The target was a GTP pyrophosphokinase, possibly a single domain of it, from unclassified Candidatus Peregrinibacteria.

Target sequence: MNPVTSHTAEKLVTALEVCMRIHRNDRDRKGMPFVFHAIRVMNRQHTMERKIIALLHDTVENHPESMTLERIESLFGTSIRHSVGALTRKHDEAWDAYIDRILTNEDAAMVKLADLEDNMDPRRMDERAAKKTYDAYFTAHSRICHQYNIYPYLRV

Starting minibinder, 88 residues: SDPDEEFYELIPDIYKVKKLIDLIYLLYIFLKDIDDDDDDDDDKKKKLAKLSDKMFEKFEKRMLKLIKFLKKHSDSLEEILELIEQII

Here is the predicted structure of the unmutated complex.
Amino acid sequence: MNPVTSHTAEKLVTALEVCMRIHRNDRDRKGMPFVFHAIRVMNRQHTMERKIIALLHDTVENHPESMTLERIESLFGTSIRHSVGALTRKHDEAWDAYIDRILTNEDAAMVKLADLEDNMDPRRMDERAAKKTYDAYFTAHSRICHQYNIYPYLRV
Amino acid sequence: SDPDEEFYELIPDIYKVKKLIDLIYLLYIFLKDIDDDDDDDDDKKKKLAKLSDKMFEKFEKRMLKLIKFLKKHSDSLEEILELIEQII
């Protein structure tokens, strides 16, 4: 095993440990542990860096008192901090402005695409309560696909 | 050590993780049913939520143990996470 592969695996393990500790009491809309969502989003990524970003993508937003972008940078470096920052919606940020910021960072956009797809899974959402949320997610998904010339049937 | 042999030795622990995931799912179904009743069962809901959180803590410990055992074998780590995704 070469040093680069071992170092990358250690960062992925660290990201999973952070994800599990930060989200340990977080639940999705169906009441399932939020960590399960994060693992599914991570497994849809094709680079180790995007897998790490996926595991971390809601840690600062959900728990700003326990995880900060400065801490993310210290553990994972500037590139991962930048992408997690793009995925962290600001307090008064309109949804479309948030998606606009994500569209300028390809790594963040690919993670968000998988995040939206996992959140649109009907097995995980209350169908009646979720209609307006589905519409917003579908629109954001379409915007990302258009920006990066992605056809949903060709995604892996 | 042979990485394939080390992964094979983890299969019983992966099965235990699957059982814990199934139990967590069942507990959250019960929590949802109690919440829909909307009666004076707040103490029951709090007890079931605490039990569900304790079961997730057991899942967390077993998951991290499996992953730490495999962390020097980065390809095996991704295989474990994919298997867990199939369960969850």
């Amino acid at each position: 095993m070469n040093p680069v592969t071992s170092h990358t695996a250690e960062k992925l393990v660290t990201a999973l440990e952070v994800c599990m500790r930060i989200h340990r009491n977080d639940r999705d809309r169906k009441g399932m542990p939020f960590v399960f969502h994060a693992i599914r989003v991570m497994n849809r990524q094709h680079t180790m860096e995007r897998k790490i970003i996926a595991l971390l993508h809601d840690t600062v937003e959900n728990h700003p008192e326990s995880m900060t972008l400065e801490r993310i940078e210290s553990l994972f470096g500037t590139s991962i901090r930048h992408s997690v920052g793009a995925l962290t919606r600001k307090h008064d940020e309109a949804w479309d402005a948030y998606i606009d910021r994500i569209l300028t960072n390809e790594d963040a956009a690919m993670v968000k695409l998988a995040d939206l797809e996992d959140n649109m899974d009907p097995r995980r959402m209350d169908e009646r309560a979720a209609k307006k949320t589905y519409d917003a997610y579908f629109t954001a998904h379409s915007r990302i696909c258009h920006q990066y010339n992605i056809y949903p049937y060709l995604r892996v | 050590s042979d990485p394939d042999e080390e992964f094979y030795e983890l299969i019983p622990d992966i099965y235990k993780v699957k059982k814990l995931i199934d139990l967590i799912y069942l507990l959250y179904i019960f929590l949802k049913d109690i919440d829909d009743d909307d009666d004076d069962d707040d103490d029951k809901k709090k007890k079931l939520a605490k039990l569900s959180d304790k079961m997730f803590e057991k899942f967390e410990k077993r998951m991290l143990k499996l992953i730490k055992f495999l962390k020097k074998h980065s390809d095996s780590l991704e295989e474990i996470l994919e298997l867990i995704e199939q369960i969850i």

The target's site combined hydrophobic helical residues, including V13, L16, M20, F36 and I39, with M32 and P33 in a loop and charged residues such as E17, R24 and R27. The starting binder met it mainly through its second helix. All structures, and every gain, loss or absence of effect described here, were computed rather than measured.

## Step 1: positions 56 and 82

With F to L at position 56 and E to Q at position 82, the binder was predicted to bind worse. Its F56 had rested against target R24 and P33, while E82 had no lasting contact. The variant could not be placed reliably, but the smaller leucine may have covered that patch less well. The starting design remained the current lead.

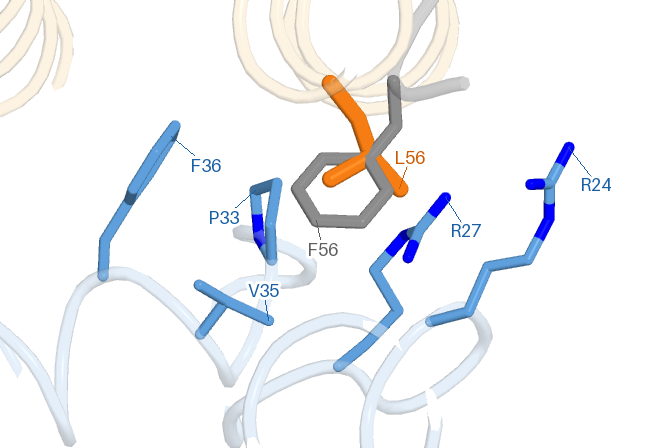
F to L at binder position 56 near target R24, P33 and F36, with the old side chain gray, the new one orange and target residues blue. In every panel, a dashed line is a polar contact in that particular model; only those that persist from model to model count as bonds in the text.

## Step 2: positions 31 and 84

L to E at position 31 and I to L at position 84 strengthened the modelled interaction, and both were kept. Position 31 made no steady contact before or after, while the binder's new L84 only grazed target N43. So small a difference did not explain the gain.

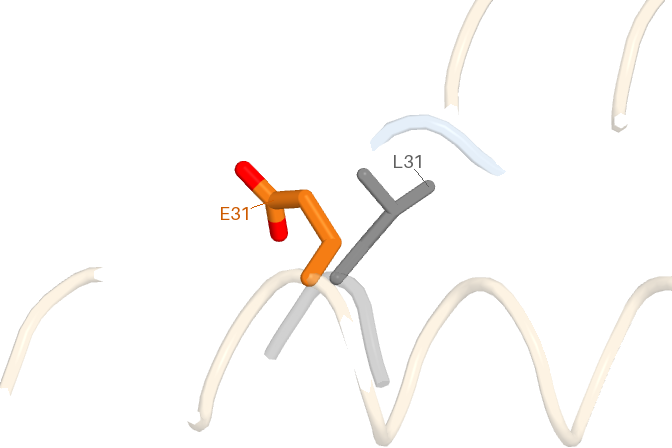
L to E at position 31, with the old binder laid onto the new pose and no target residue close enough to draw.

## Step 3: positions 59 and 88

Predicted binding became far worse after F to R at position 59 and I to D at position 88, and the pair was discarded. The binder's F59 had lain against target M20 and F36, and its I88 against I39. No dependable pose emerged, plausibly because both substitutions brought charge to hydrophobic surface, where shedding water is costly.

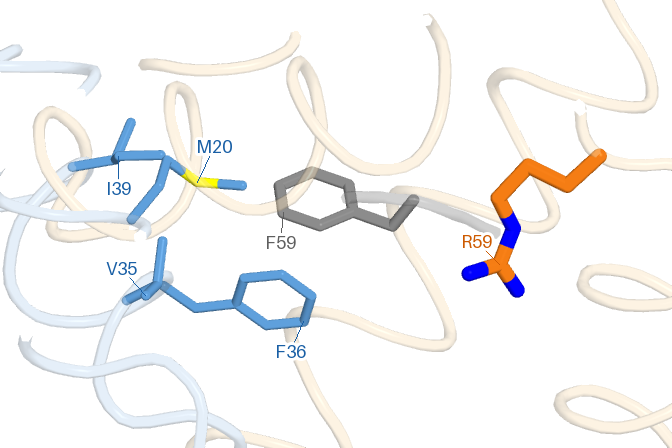
F to R at position 59 near target M20, F36 and I39, with the variant laid onto the earlier pose.

## Step 4: positions 77 and 88

L to F at position 77 with I to L at position 88 weakened the modelled interaction, leaving the current lead unchanged. In the third helix, L77 had touched target A9 and L12, but phenylalanine reached only A9, perhaps fitting less well. The binder's L88 retained target I39 and added a backbone hydrogen bond to N43, while its I24 lost target P33.

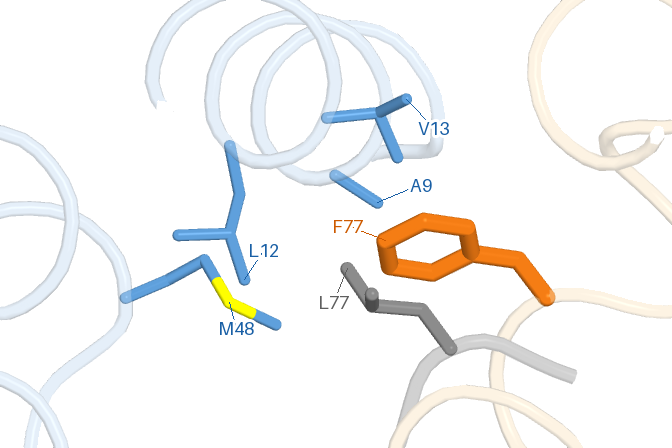
L to F at position 77 beside target A9, L12, V13 and M48.

## Step 5: positions 70 and 71

The variant carrying L to I at position 70 and K to E at position 71 was predicted to bind far worse and was dropped. The binder's L70 had contacted target V13, and K71 had formed a salt bridge with target E17. The new pose was uncertain, but replacing that attraction with like charges was a likely cause.

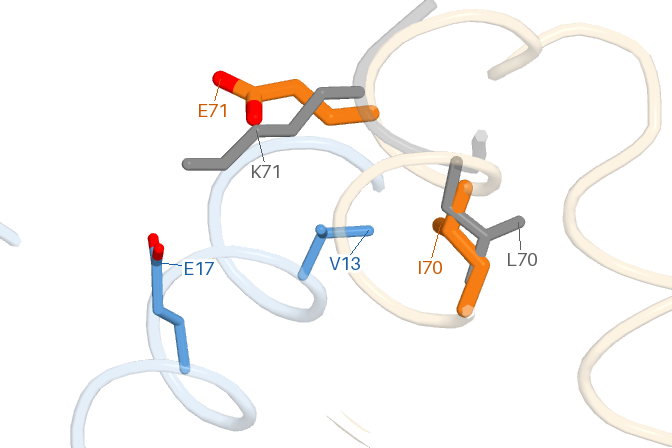
K to E at position 71 and L to I at position 70 near target V13 and E17, with the variant laid onto the earlier pose.

## Step 6: positions 56 and 85

F to Y at position 56 and E to A at position 85 improved predicted binding, giving a new current lead. Tyrosine kept target R24 and P33 but gave up V35 and F36, and alanine touched target N43 as glutamate had. The contacts offered no clear reason for the improvement, although an aromatic ring remained at position 56.

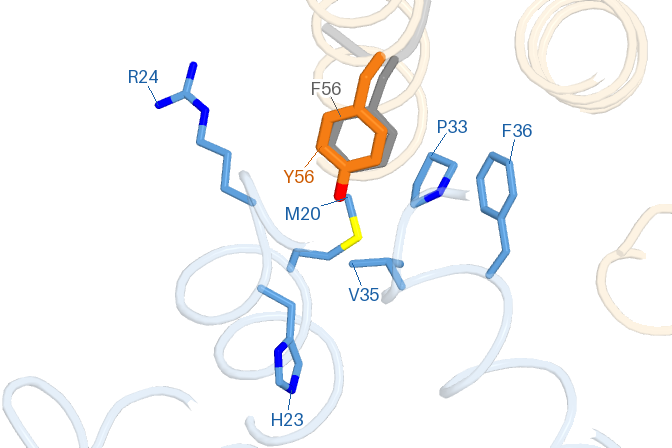
F to Y at position 56 among target R24, P33, V35 and F36.

## Step 7: positions 30 and 38

The modelled interaction got weaker with F to T at position 30 and D to N at position 38, so neither was retained. Neither position held a steady target contact in either design. Threonine favors helices poorly and might have unsettled the binder's first helix.

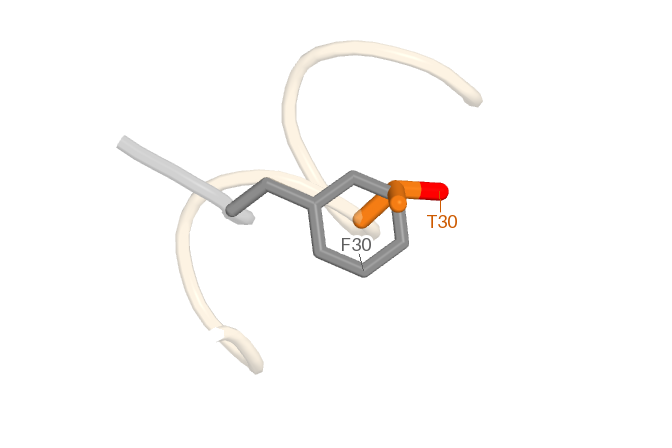
F to T at position 30, with no target residue close enough to draw.

## Step 8: positions 27 and 88

Combining L to A at position 27 with I to L at position 88 made predicted binding worse, and the current lead stood. Position 27 stayed off the interface, and the binder's L88 met target F36 and I39 just as isoleucine had. Its L77 lost target M48, hinting at an indirect shift.

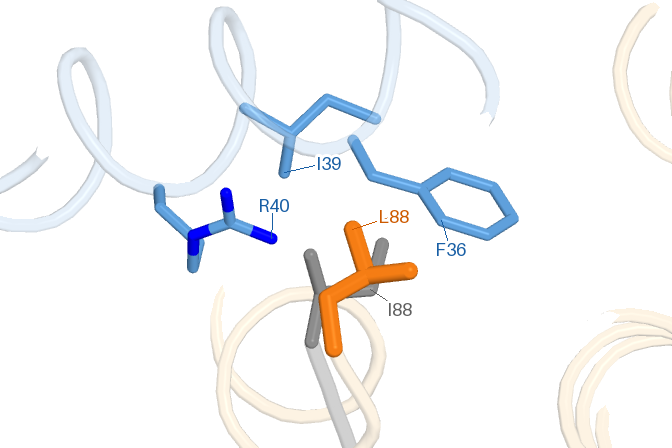
I to L at position 88 beside target F36, I39 and R40.

## Step 9: positions 64 and 88

L to M at position 64, together with I to L at position 88, gave a stronger modelled interaction, and both were carried forward. The binder's L64 had made no lasting contact, whereas the longer, flexible methionine reached target M20 and R21. Position 88 kept the same partners, which pointed to methionine as the likelier contributor without isolating it.

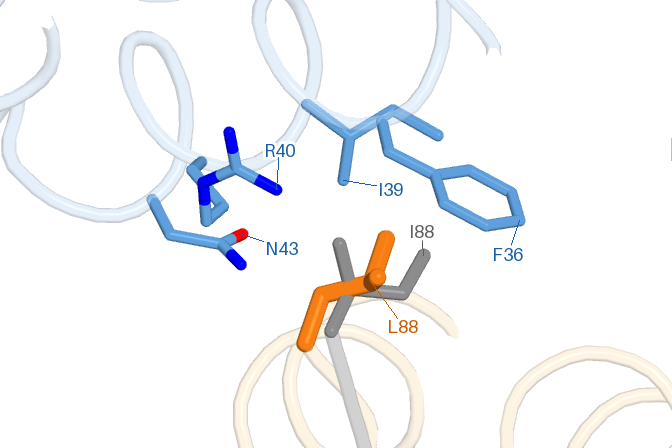
I to L at position 88 near target F36, I39, R40 and N43.

## Step 10: positions 32 and 77

With K to M at position 32 and L to F at position 77, predicted binding worsened and the variant was set aside. Methionine removed a like charge near target K30 but scarcely reached that residue. Phenylalanine kept target A9 and V13 while losing L12 and M48, and the binder's L81, A85 and L88 also shed contacts. As in step 4, the ring seemed a poorer fit than leucine.

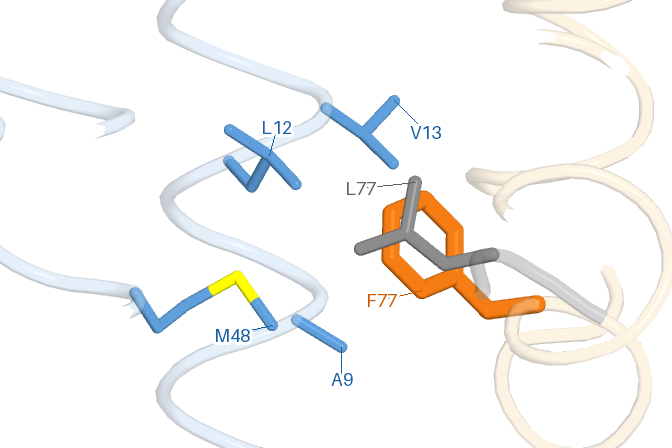
L to F at position 77 among target A9, L12, V13 and M48.

## Step 11: positions 63 and 67

M to Q at position 63 and I to F at position 67 left the modelled interaction far weaker, and neither was adopted. The binder's M63 had covered target L16 and M20, and its I67 had met L16 and E17. No trustworthy pose resulted; a polar amide on hydrophobic surface, crowding by the ring, or both could have been responsible.

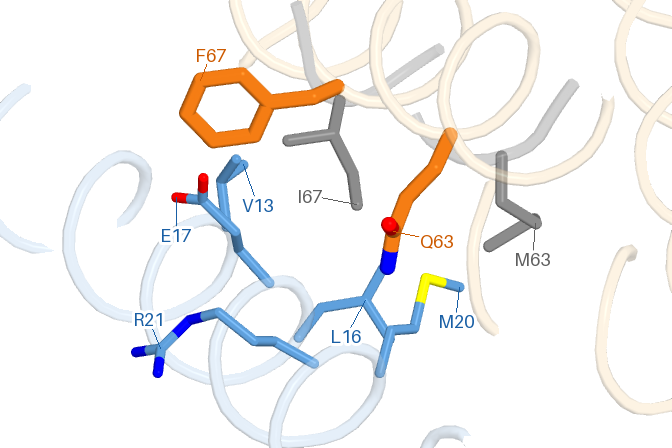
I to F at position 67 and M to Q at position 63 facing target L16, E17 and M20.

## Step 12: positions 70 and 85

After L to G at position 70 and A to T at position 85, the binder was predicted to bind far worse, and the current lead was retained. Threonine added a hydrogen bond to target N43, and the binder's I67 and K71 took up the V13 contact that glycine lost. However, binder Y25, F59 and L77 lost target R40, M20 and M48, respectively. Glycine may have loosened the second helix.

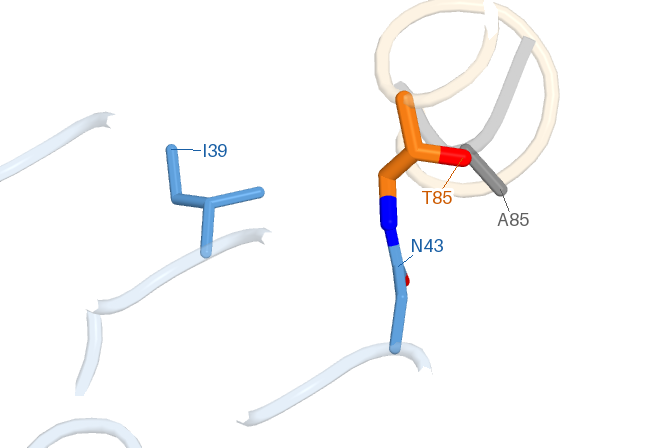
A to T at position 85 beside target I39 and N43.

## Step 13: positions 56 and 71

Y to F at position 56 and K to R at position 71 strengthened the modelled interaction, and both entered the current lead. The restored phenylalanine regained target V35. Arginine preserved the salt bridge to target E17, touched V13 and hydrogen-bonded to T14, as suits its longer reach and broad charged group. Contacts along the binder's first helix also rearranged, and neither substitution could be credited alone.

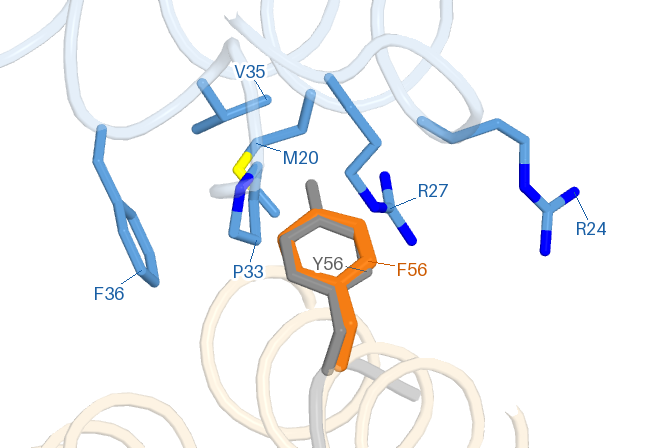
Y to F at position 56 among target R24, P33, V35 and F36.

## Step 14: position 70

L to A at position 70, made alone, was predicted to bind better and was kept. Alanine only brushed target V13, against which leucine had rested. The binder's I24 and Y25 gained target F36, while its K18 and I21 lost it. Less bulk may have let the binder reseat, with alanine, unlike glycine, still supporting the helix.

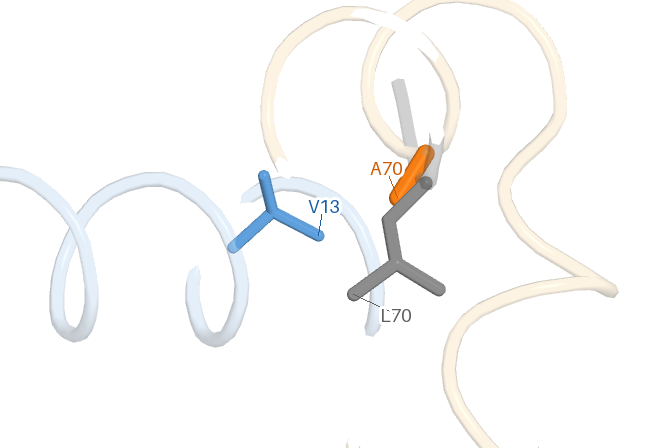
L to A at position 70 beside target V13.

## Step 15: position 38

D to N at position 38 left predicted binding essentially unchanged and was not adopted. This loop position had no steady contact in either form, although the binder's L84 lost target L16. The result suggested that position 30 had been behind the decline in step 7.

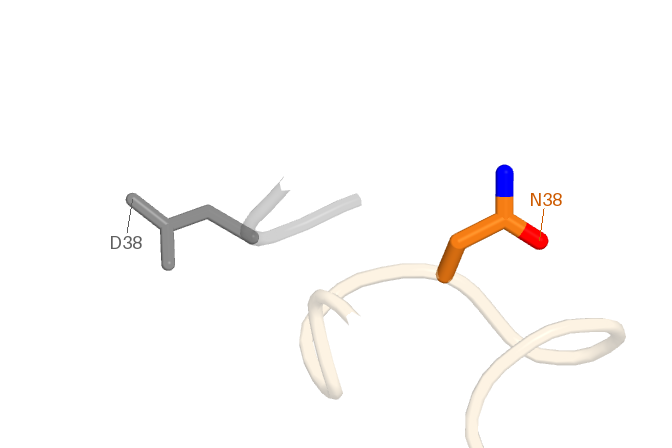
D to N at position 38, with the old binder laid onto the new pose and no target residue close enough to draw.

## Step 16: position 31

E to W at position 31 made the modelled interaction far weaker and was rejected. Glutamate had just reached target K30, perhaps with some charge attraction, whereas tryptophan found no stable partner. The binder's L88 gained target F36 and I39, but its Y28 and L84 lost hydrogen bonds to target R123 and N43, and L84 left L16. The size of the effect suggested a wider disturbance.

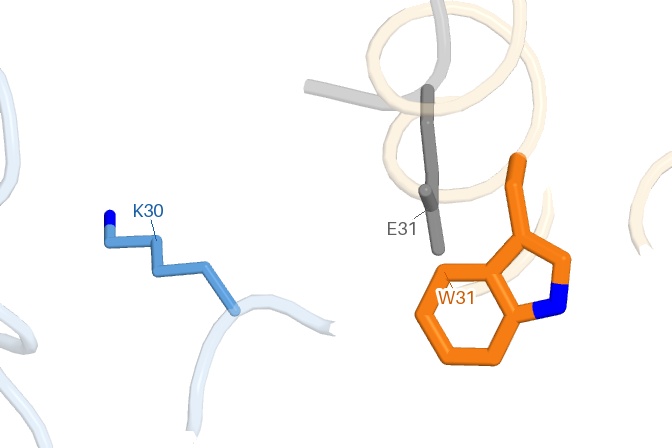
E to W at position 31 near target K30.

## The resulting design

The best design came from step 14. It carried E31, M64, A70, R71, L84, A85 and L88 as changes from the start, had a confidently modelled interface, and was predicted to bind far better than the starting binder.

Final sequence: SDPDEEFYELIPDIYKVKKLIDLIYLLYIFEKDIDDDDDDDDDKKKKLAKLSDKMFEKFEKRMMKLIKFARKHSDSLEEILELLAQIL

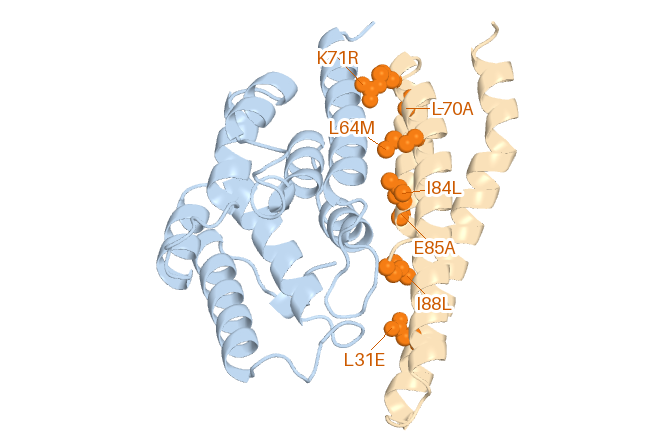
The final complex, with the target pale blue, the binder pale orange and side chains differing from the start as orange spheres.

The predictions favored a hydrophobic face on the binder's second helix: aromatic rings at 56 and 59 against target P33, F36 and M20, with M63, M64 and I67 along target L16 to R21. Complementary charges bordered it, with binder D53, E60 and R71 pairing with target R27, R24 and E17. The binder's I24, Y25 and Y28 covered target M32, and its leucines at 77, 81 and 84 met target L12, M42 and I39. Single substitutions favored alanine over leucine at 70 and glutamate over tryptophan at 31.

On the less certain evidence of paired substitutions, the predictions argued against charged or polar side chains at 59, 63 and 88, an acid at 71, phenylalanine at 67 or 77, glycine at 70 and leucine at 56.